Interviewer: What chemical problem does this site pose for a binder?

Designer: It mixes charged and polar side chains with aromatic and other nonpolar ones, many of them on loops. A binder has to cover the greasy patches while finding partners for the polar groups between them. The target is a nicotinamidase-related amidase from Pseudobutyrivibrio, possibly just one domain of it. None of these binders has been made or tested, and all structures and binding effects are predictions.

Interviewer: The target sequence is: MKILLVIDVQQRYLKNYKPDLVERVNNRIAEAIKKDIPVVYVRNTGRSGNDDNFDLAESLLIESDCVFKKRLPSAFSNADFEPFLNKMNVDTINVVGVDGRCCVSRTVMDALDRGYGVHLLMDAIEAHNDKFYYTELKTMEQNGAVAHMKLEKM

The starting design, a 70-residue minibinder, is: QRLLTVEELERRAQILMADGDANPDQFEELLDAIQERIVYIRSRGGRSRRARAEQYRLDYAMFDILQHMN

Structure prediction before any mutation:
Amino acid sequence: MKILLVIDVQQRYLKNYKPDLVERVNNRIAEAIKKDIPVVYVRNTGRSGNDDNFDLAESLLIESDCVFKKRLPSAFSNADFEPFLNKMNVDTINVVGVDGRCCVSRTVMDALDRGYGVHLLMDAIEAHNDKFYYTELKTMEQNGAVAHMKLEKM
Amino acid sequence: QRLLTVEELERRAQILMADGDANPDQFEELLDAIQERIVYIRSRGGRSRRARAEQYRLDYAMFDILQHMN
């Protein structure tokens, strides 16, 4: 089974990225819905676990109630996440979101280490700058992630 | 040219985040230094238990900085 994993697309972070980030993510969410691919969200909380002002982006399409909170970079730091994937019999994770140098990269590397297929939907992944982002991308690909360009379908 | 250690990078992150007058360029420089250490760890075959633990600590420091910069 495949999922679309939406990483850290939160209102508070949008100023760090291009203005059309959420639109690009929404295009991939809409594609997932059309293909009956479940949409799963992960988001950060505050450093002390404070949850105020950590909402998902206002314009983000919310197509499920599957939302996992984290205080560490990887989605796998939430102890419920991997059991959820196992219960759903997930073998393939399509990834969108931010930041390509941090939470995306760490989640992807953890998924690859666990034997999941990982597909990077590059048109909907962004890093706050390009320095070292392509090094992270190369590392993810060298460990088995498949990168998909803007015109490629999930 | 000296790569900062994992411990020094963690310490600088805490100091900089505690500094109410720190500017965005200081944070970007620290993020770059963290990434340089990650690249170095990987170039030495970064799959050992120690190398993975060091990468995790650096990822956490980077995450902390990115959250703070909001």

Each mutant is built on the best design so far, the working design, and compared with it. What happens when the binder's Arg47 goes to Ala?

Designer: That is predicted to be harmless. Arg47 sits in a loop and forms a salt bridge with the target's Asp113, while Ala has no steady contact. The bridge seems dispensable, perhaps because water competes well for both charges. With nothing gained, the working design stays as it is.

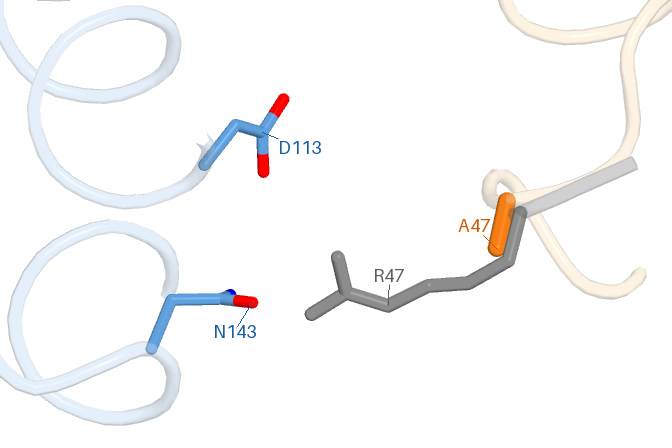
Binder Arg47 to Ala, with the old side chain in gray, the new one in orange, and the target's Asp113 and Asn143 in blue. Here and below, any dashes link polar atoms that lie close in one sampled model; the discussion ignores those that don't recur across predictions.

Interviewer: What about His68 to Tyr, in the binder's third helix?

Designer: This too is predicted to be harmless. Neither ring makes a lasting contact with the target, so there is apparently little to gain or lose. His68 stays.

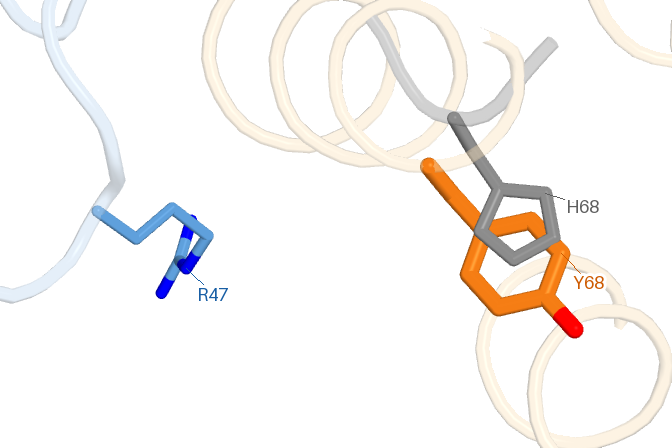
Binder His68 to Tyr, shown with the target's Arg47.

Interviewer: And Leu31 to Tyr, in the second helix?

Designer: The mutation is predicted to be helpful. Leu only grazes the target's Arg101 and His128, whereas Tyr packs against both, plausibly because a broad ring suits their flat side chains. The binder's Glu28 and Gln35 also gain a salt bridge and hydrogen bonds, respectively, with Arg101. Binder Phe63 loses contact with target Cys103, and binder Gln67 its bond to target Tyr13, but on balance Tyr31 joins the working design.

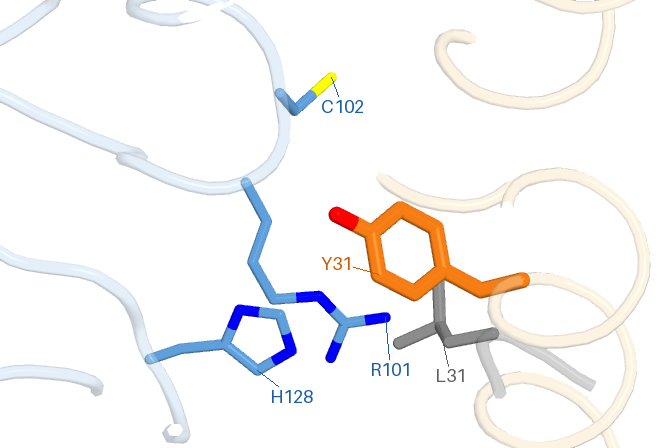
Binder Leu31 to Tyr, beside the target's Arg101, Cys102 and His128.

Interviewer: How does Glu36 to His fare, along the same helix?

Designer: It is predicted to be very harmful. Both side chains lie against the target's Phe132, so that contact does not explain it. Next door, however, the binder's Gln35 loses hydrogen bonds to the target's Arg101 and Glu136, which suggests a disturbed polar network. Glu36 is kept.

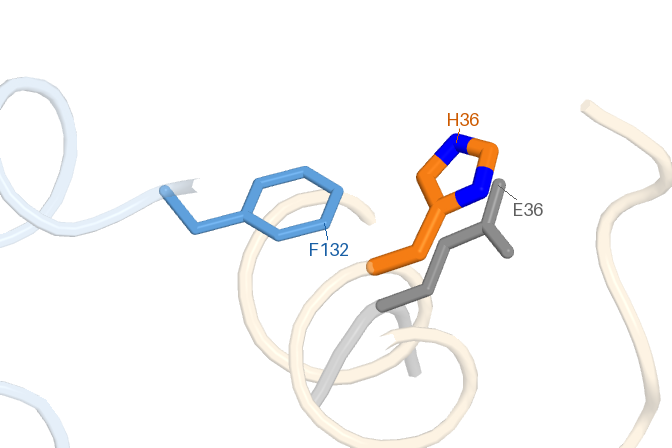
Binder Glu36 to His, with the target's Phe132.

Interviewer: What does Gln67 to Phe do in the third helix?

Designer: This mutant is predicted to be very harmful. Gln packs on the target's Phe54 and hydrogen bonds to the backbone of its Thr45. Phe keeps the packing but cannot supply that bond. Binder Tyr60 gains a hydrogen bond to the target's Arg47, but the binder's Gln35, Arg42 and Asn70 each lose a contact. A rigid ring may fit poorly against this polar loop, and Gln67 remains.

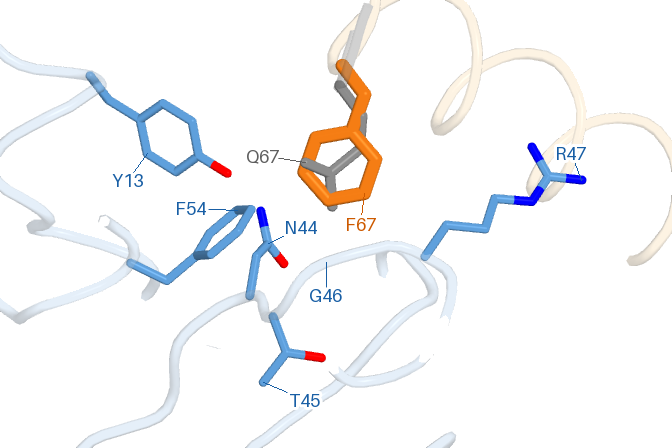
Binder Gln67 to Phe, among target residues including Tyr13, Asn44, Thr45 and Phe54.

Interviewer: Take Arg42 to Lys, in the second helix. What is the result?

Designer: Although the charge is unchanged, the swap is predicted to be very harmful. Arg forms a salt bridge with the target's Glu136, and both packs on and hydrogen bonds to its Thr139. Lys loses all of that while staying near the like charge of target Arg106. Binder Gln35 also loses contacts with target Arg101 and Glu136. The reach and multiple donors of Arg seem to matter, so it stays.

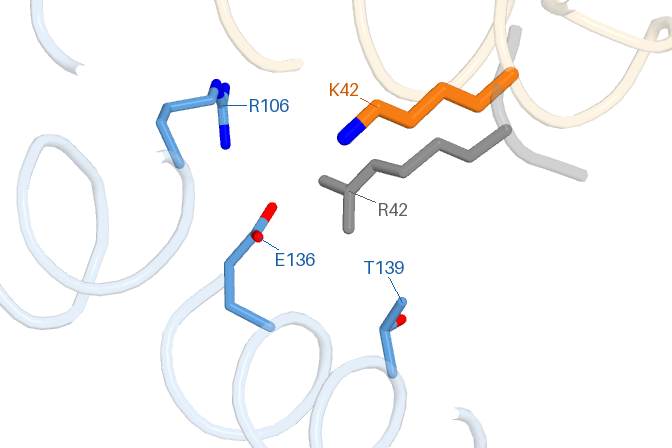
Binder Arg42 to Lys, with the target's Arg106, Glu136 and Thr139.

Interviewer: What if Gln35 itself goes to Phe?

Designer: That is also predicted to be very harmful. Gln hydrogen bonds to the target's Glu136 and to both the backbone and side chain of its Arg101. Phe packs on those two and retains the contact with target Phe132, but offers no hydrogen bonds. Binder Glu28 loses its salt bridge as well, and new bonds from binder Tyr60 and Gln67 do not compensate. Gln stays, its amide probably valuable because it can donate and accept between opposite charges.

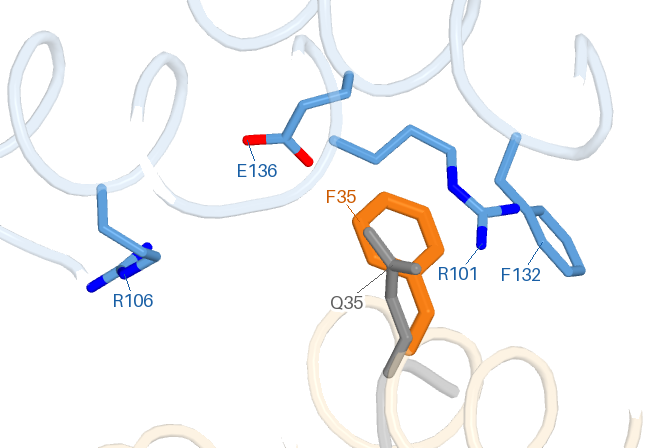
Binder Gln35 to Phe, surrounded by the target's Arg101, Arg106, Phe132 and Glu136.

Interviewer: And Leu66 to Val, in the third helix?

Designer: The prediction is that it is harmful. Leu rests on the target's Cys102, while the shorter Val loses that contact and only brushes target Tyr13. Binder Gln35 again loses contacts with target Arg101 and Glu136. Val may lack the reach to pack well here, and it is not adopted.

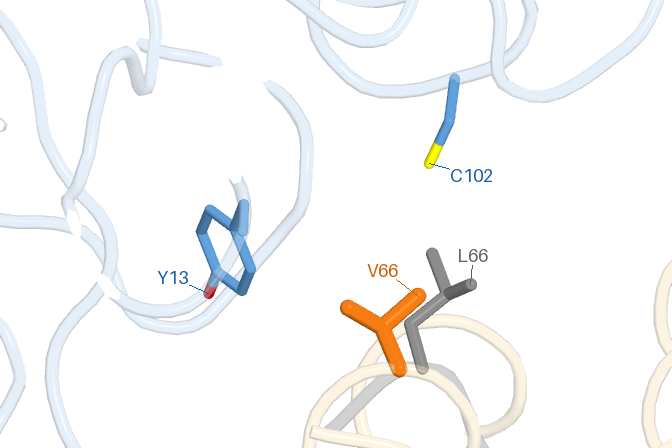
Binder Leu66 to Val, with the target's Tyr13 and Cys102.

Interviewer: What comes of Glu28 to Val, in the second helix?

Designer: It is predicted to be very harmful, to the point that the binder has no reliable placement on the target. Glu forms a salt bridge with the target's Arg101 and hydrogen bonds to its His128 and Asn129. Val can do neither, though its actual contacts cannot be read from so uncertain a model. Glu28 looks like an anchor and is retained.

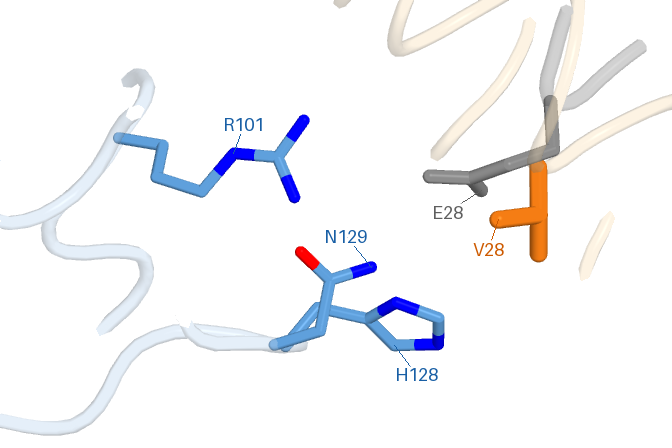
Binder Glu28 to Val, shown with the target's Arg101, His128 and Asn129.

Interviewer: How about Tyr60 to Asn, in the third helix?

Designer: This is predicted to be very helpful. Tyr packs on the target's Arg47 and Leu72, with a backbone hydrogen bond to that arginine, whereas Asn just skims target Leu72 and Pro73. Those contacts do not explain the gain. A turn away, however, binder Tyr56 now packs on target Arg106 and Asp110 and hydrogen bonds to the latter. Binder Arg42 is also no longer close to the like charge of Arg106. Removing the ring may let the binder settle differently, even though its Glu28 and Gln35 each give up a bond to target Arg101. Asn60 enters the working design alongside Tyr31.

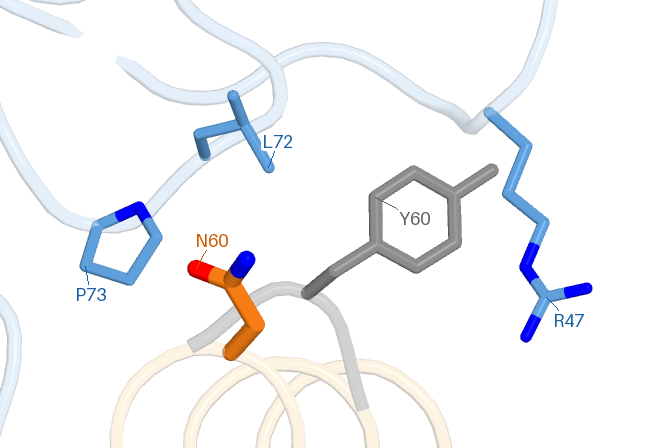
Binder Tyr60 to Asn, beside the target's Arg47, Leu72 and Pro73.

Interviewer: What is the effect of Asn70 to Leu, at the binder's C-terminus?

Designer: Leu is predicted to be harmful there. Asn packs on the target's Tyr13, hydrogen bonds to its Asn16, and makes a backbone bond with its Arg12. Leu packs on Tyr13 and Asn16, and the backbone bond moves to target Lys15. Binder Gln67 shifts from target Asn44 and Thr45 toward Tyr13. The polar residue seems to position this tail better, so Asn70 stays.

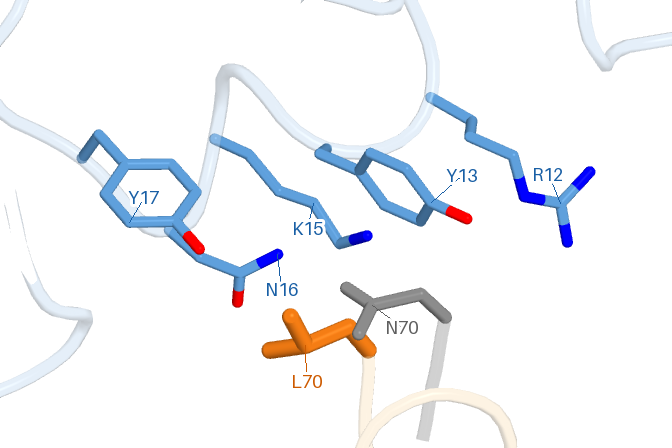
Binder Asn70 to Leu, with the target's Arg12, Tyr13, Lys15, Asn16 and Tyr17.

Interviewer: And Phe63 to Tyr, in the third helix?

Designer: The added hydroxyl is predicted to be harmless. Either ring nestles among the target's Asn44, Arg71, Leu72, Pro73, Cys102 and Cys103. Tyr adds a hydrogen bond to Asn44, but binder Gln67 loses its bond to the backbone of target Thr45, which may cancel the benefit. The working design keeps Phe.

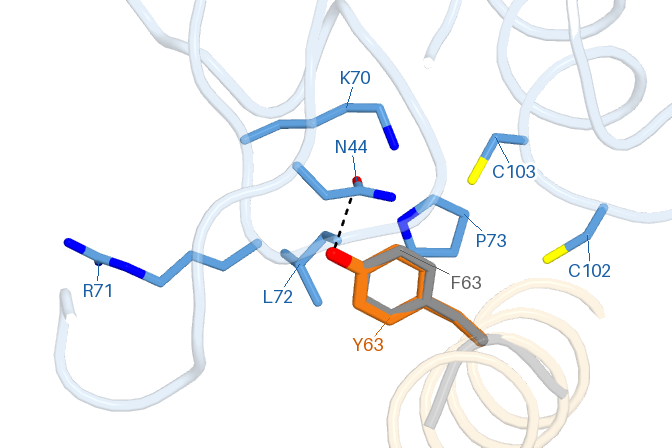
Binder Phe63 to Tyr, among target residues including Asn44, Arg71, Leu72, Pro73, Cys102 and Cys103.

Interviewer: What about Asp59 to Glu, a turn earlier?

Designer: That is predicted to be harmless as well. Both acids pack on the target's Arg106 and form a salt bridge with it, so either length appears to serve. Binder Tyr56 gains a hydrogen bond to Arg106, but binder Arg42 comes near that positive charge and binder Gln67 loses its bond to target Thr45. Asp59 is left in place.

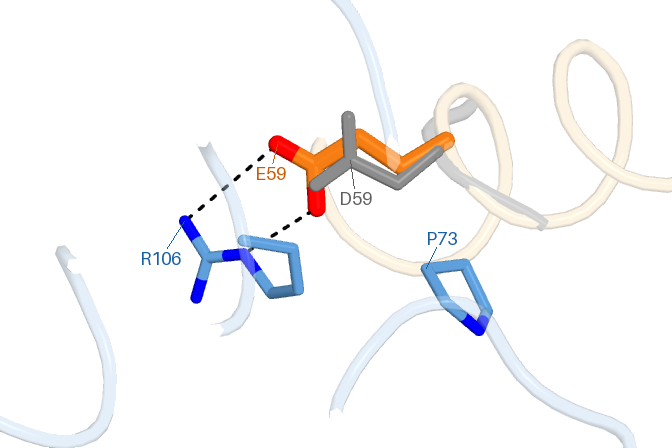
Binder Asp59 to Glu, with the target's Pro73 and Arg106.

Interviewer: How does Met62 to Val turn out, in that same helix?

Designer: It is predicted to be very harmful, which its own contacts hardly explain. Met lightly touches the target's Arg101 and Cys102, and Val its Pro73 and Cys102. The second helix shifts, though. Binder Asp32 and Gln35 come off target Phe132, and Gln35 loses a bond to Arg101, while binder Val39 and Arg42 pick up other contacts. Val branches close to the backbone and suits helices less well, so it may upset how the two helices sit together. Met62 stays.

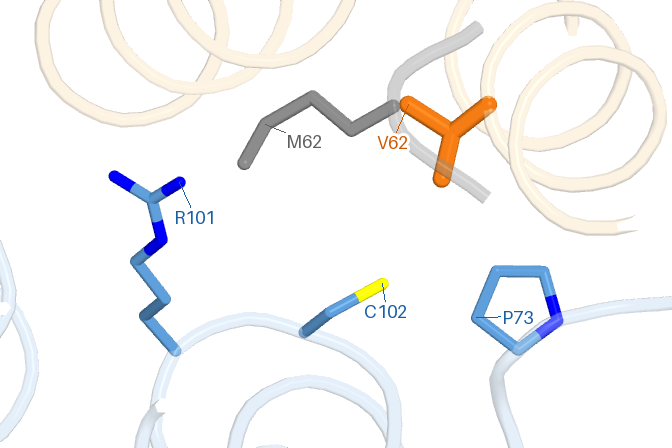
Binder Met62 to Val, near the target's Pro73, Arg101 and Cys102.

Interviewer: What happens with Phe63 to Leu?

Designer: This mutation is predicted to be very harmful. Leu still meets the target's Asn44, Leu72 and Pro73, but no longer its Arg71, Cys102 or Cys103. The binder's Tyr56, Leu66 and Gln67 also lose contacts, although its Asp59 and Asn60 gain some. Since Tyr is tolerated, the pocket seems to need an aromatic ring to fill it. Phe63 remains.

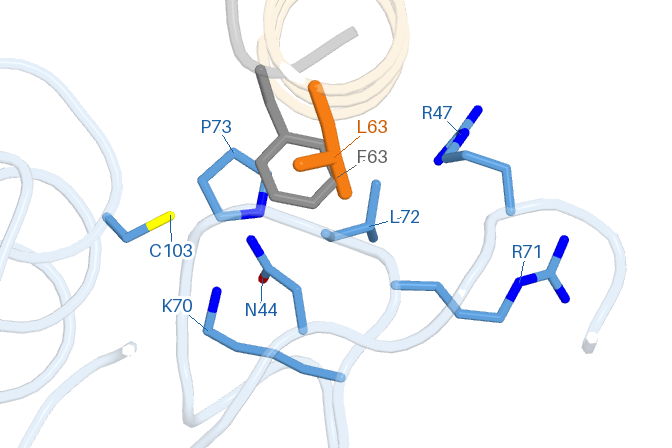
Binder Phe63 to Leu, with target residues including Asn44, Arg71, Leu72, Pro73 and Cys103.

Interviewer: And Leu66 to Tyr?

Designer: Tyr is predicted to be helpful here. It trades Leu's contact with the target's Cys102 for packing on its Tyr13 and a hydrogen bond to its Tyr17. Binder Phe63 also leaves Cys102, but binder Glu28 and Gln35 recover their bonds to target Arg101. Given the result with Val, this position seems to reward a side chain long enough to reach a partner. Tyr66 is carried into the working design.

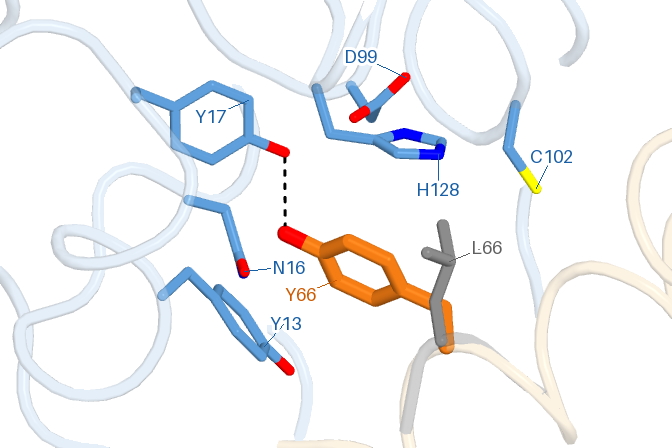
Binder Leu66 to Tyr, among target residues including Tyr13, Tyr17 and Cys102.

Interviewer: What does Gln14 to Ala do in the binder's first helix?

Designer: It is predicted to be harmless. The position lies away from the target, and neither residue makes a steady contact, so Gln14 is left alone.

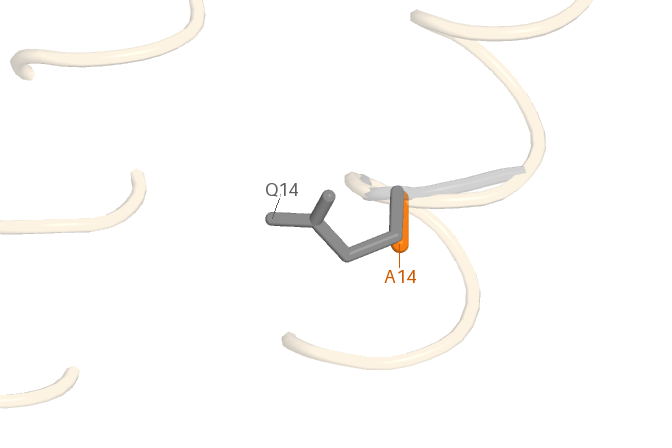
Binder Gln14 to Ala, with no target residue close enough to be drawn.

Interviewer: Which design comes out best overall?

Designer: The one combining Leu31 to Tyr, Tyr60 to Asn and Leu66 to Tyr. It is predicted to be far better than the start, and its interface is modelled with confidence.

Its sequence is: QRLLTVEELERRAQILMADGDANPDQFEELYDAIQERIVYIRSRGGRSRRARAEQYRLDNAMFDIYQHMN

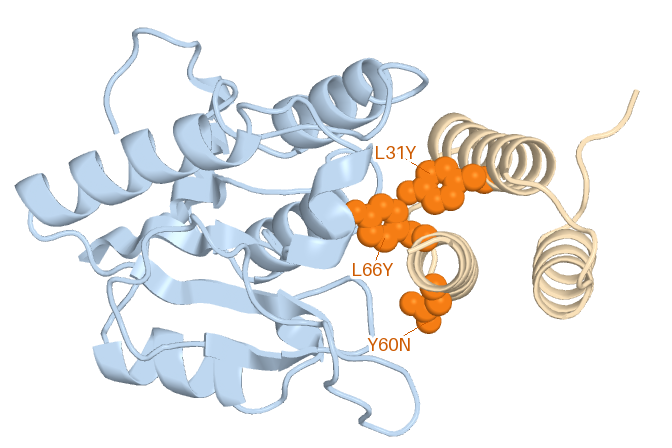
The final complex, with the target in pale blue, the binder in pale orange, and side chains that differ from the start as orange spheres.

Interviewer: So what does this target want from a binder?

Designer: On the binder's second helix, the predictions favor a polar network around the target's Arg101 and Glu136. That means an acid at 28, Gln at 35 and Arg rather than Lys at 42, with a Tyr ring at 31 against target Arg101 and His128. Glu is preferred to His at 36, beside target Phe132.

On the third helix, they favor an aromatic ring at 63 in the pocket by target Leu72 and Pro73, and Tyr at 66 reaching target Tyr13 and Tyr17. Either acid serves at 59 opposite target Arg106, and the smaller Asn at 60 may help binder Tyr56 meet target Asp110. Binder positions 14, 47 and 68 tolerate the changes tried.

The predictions argue against nonpolar replacements for the binder's hydrogen-bonding Glu28, Gln35, Gln67 and Asn70, against Leu at 63, and against short, branched Val at 62 or 66.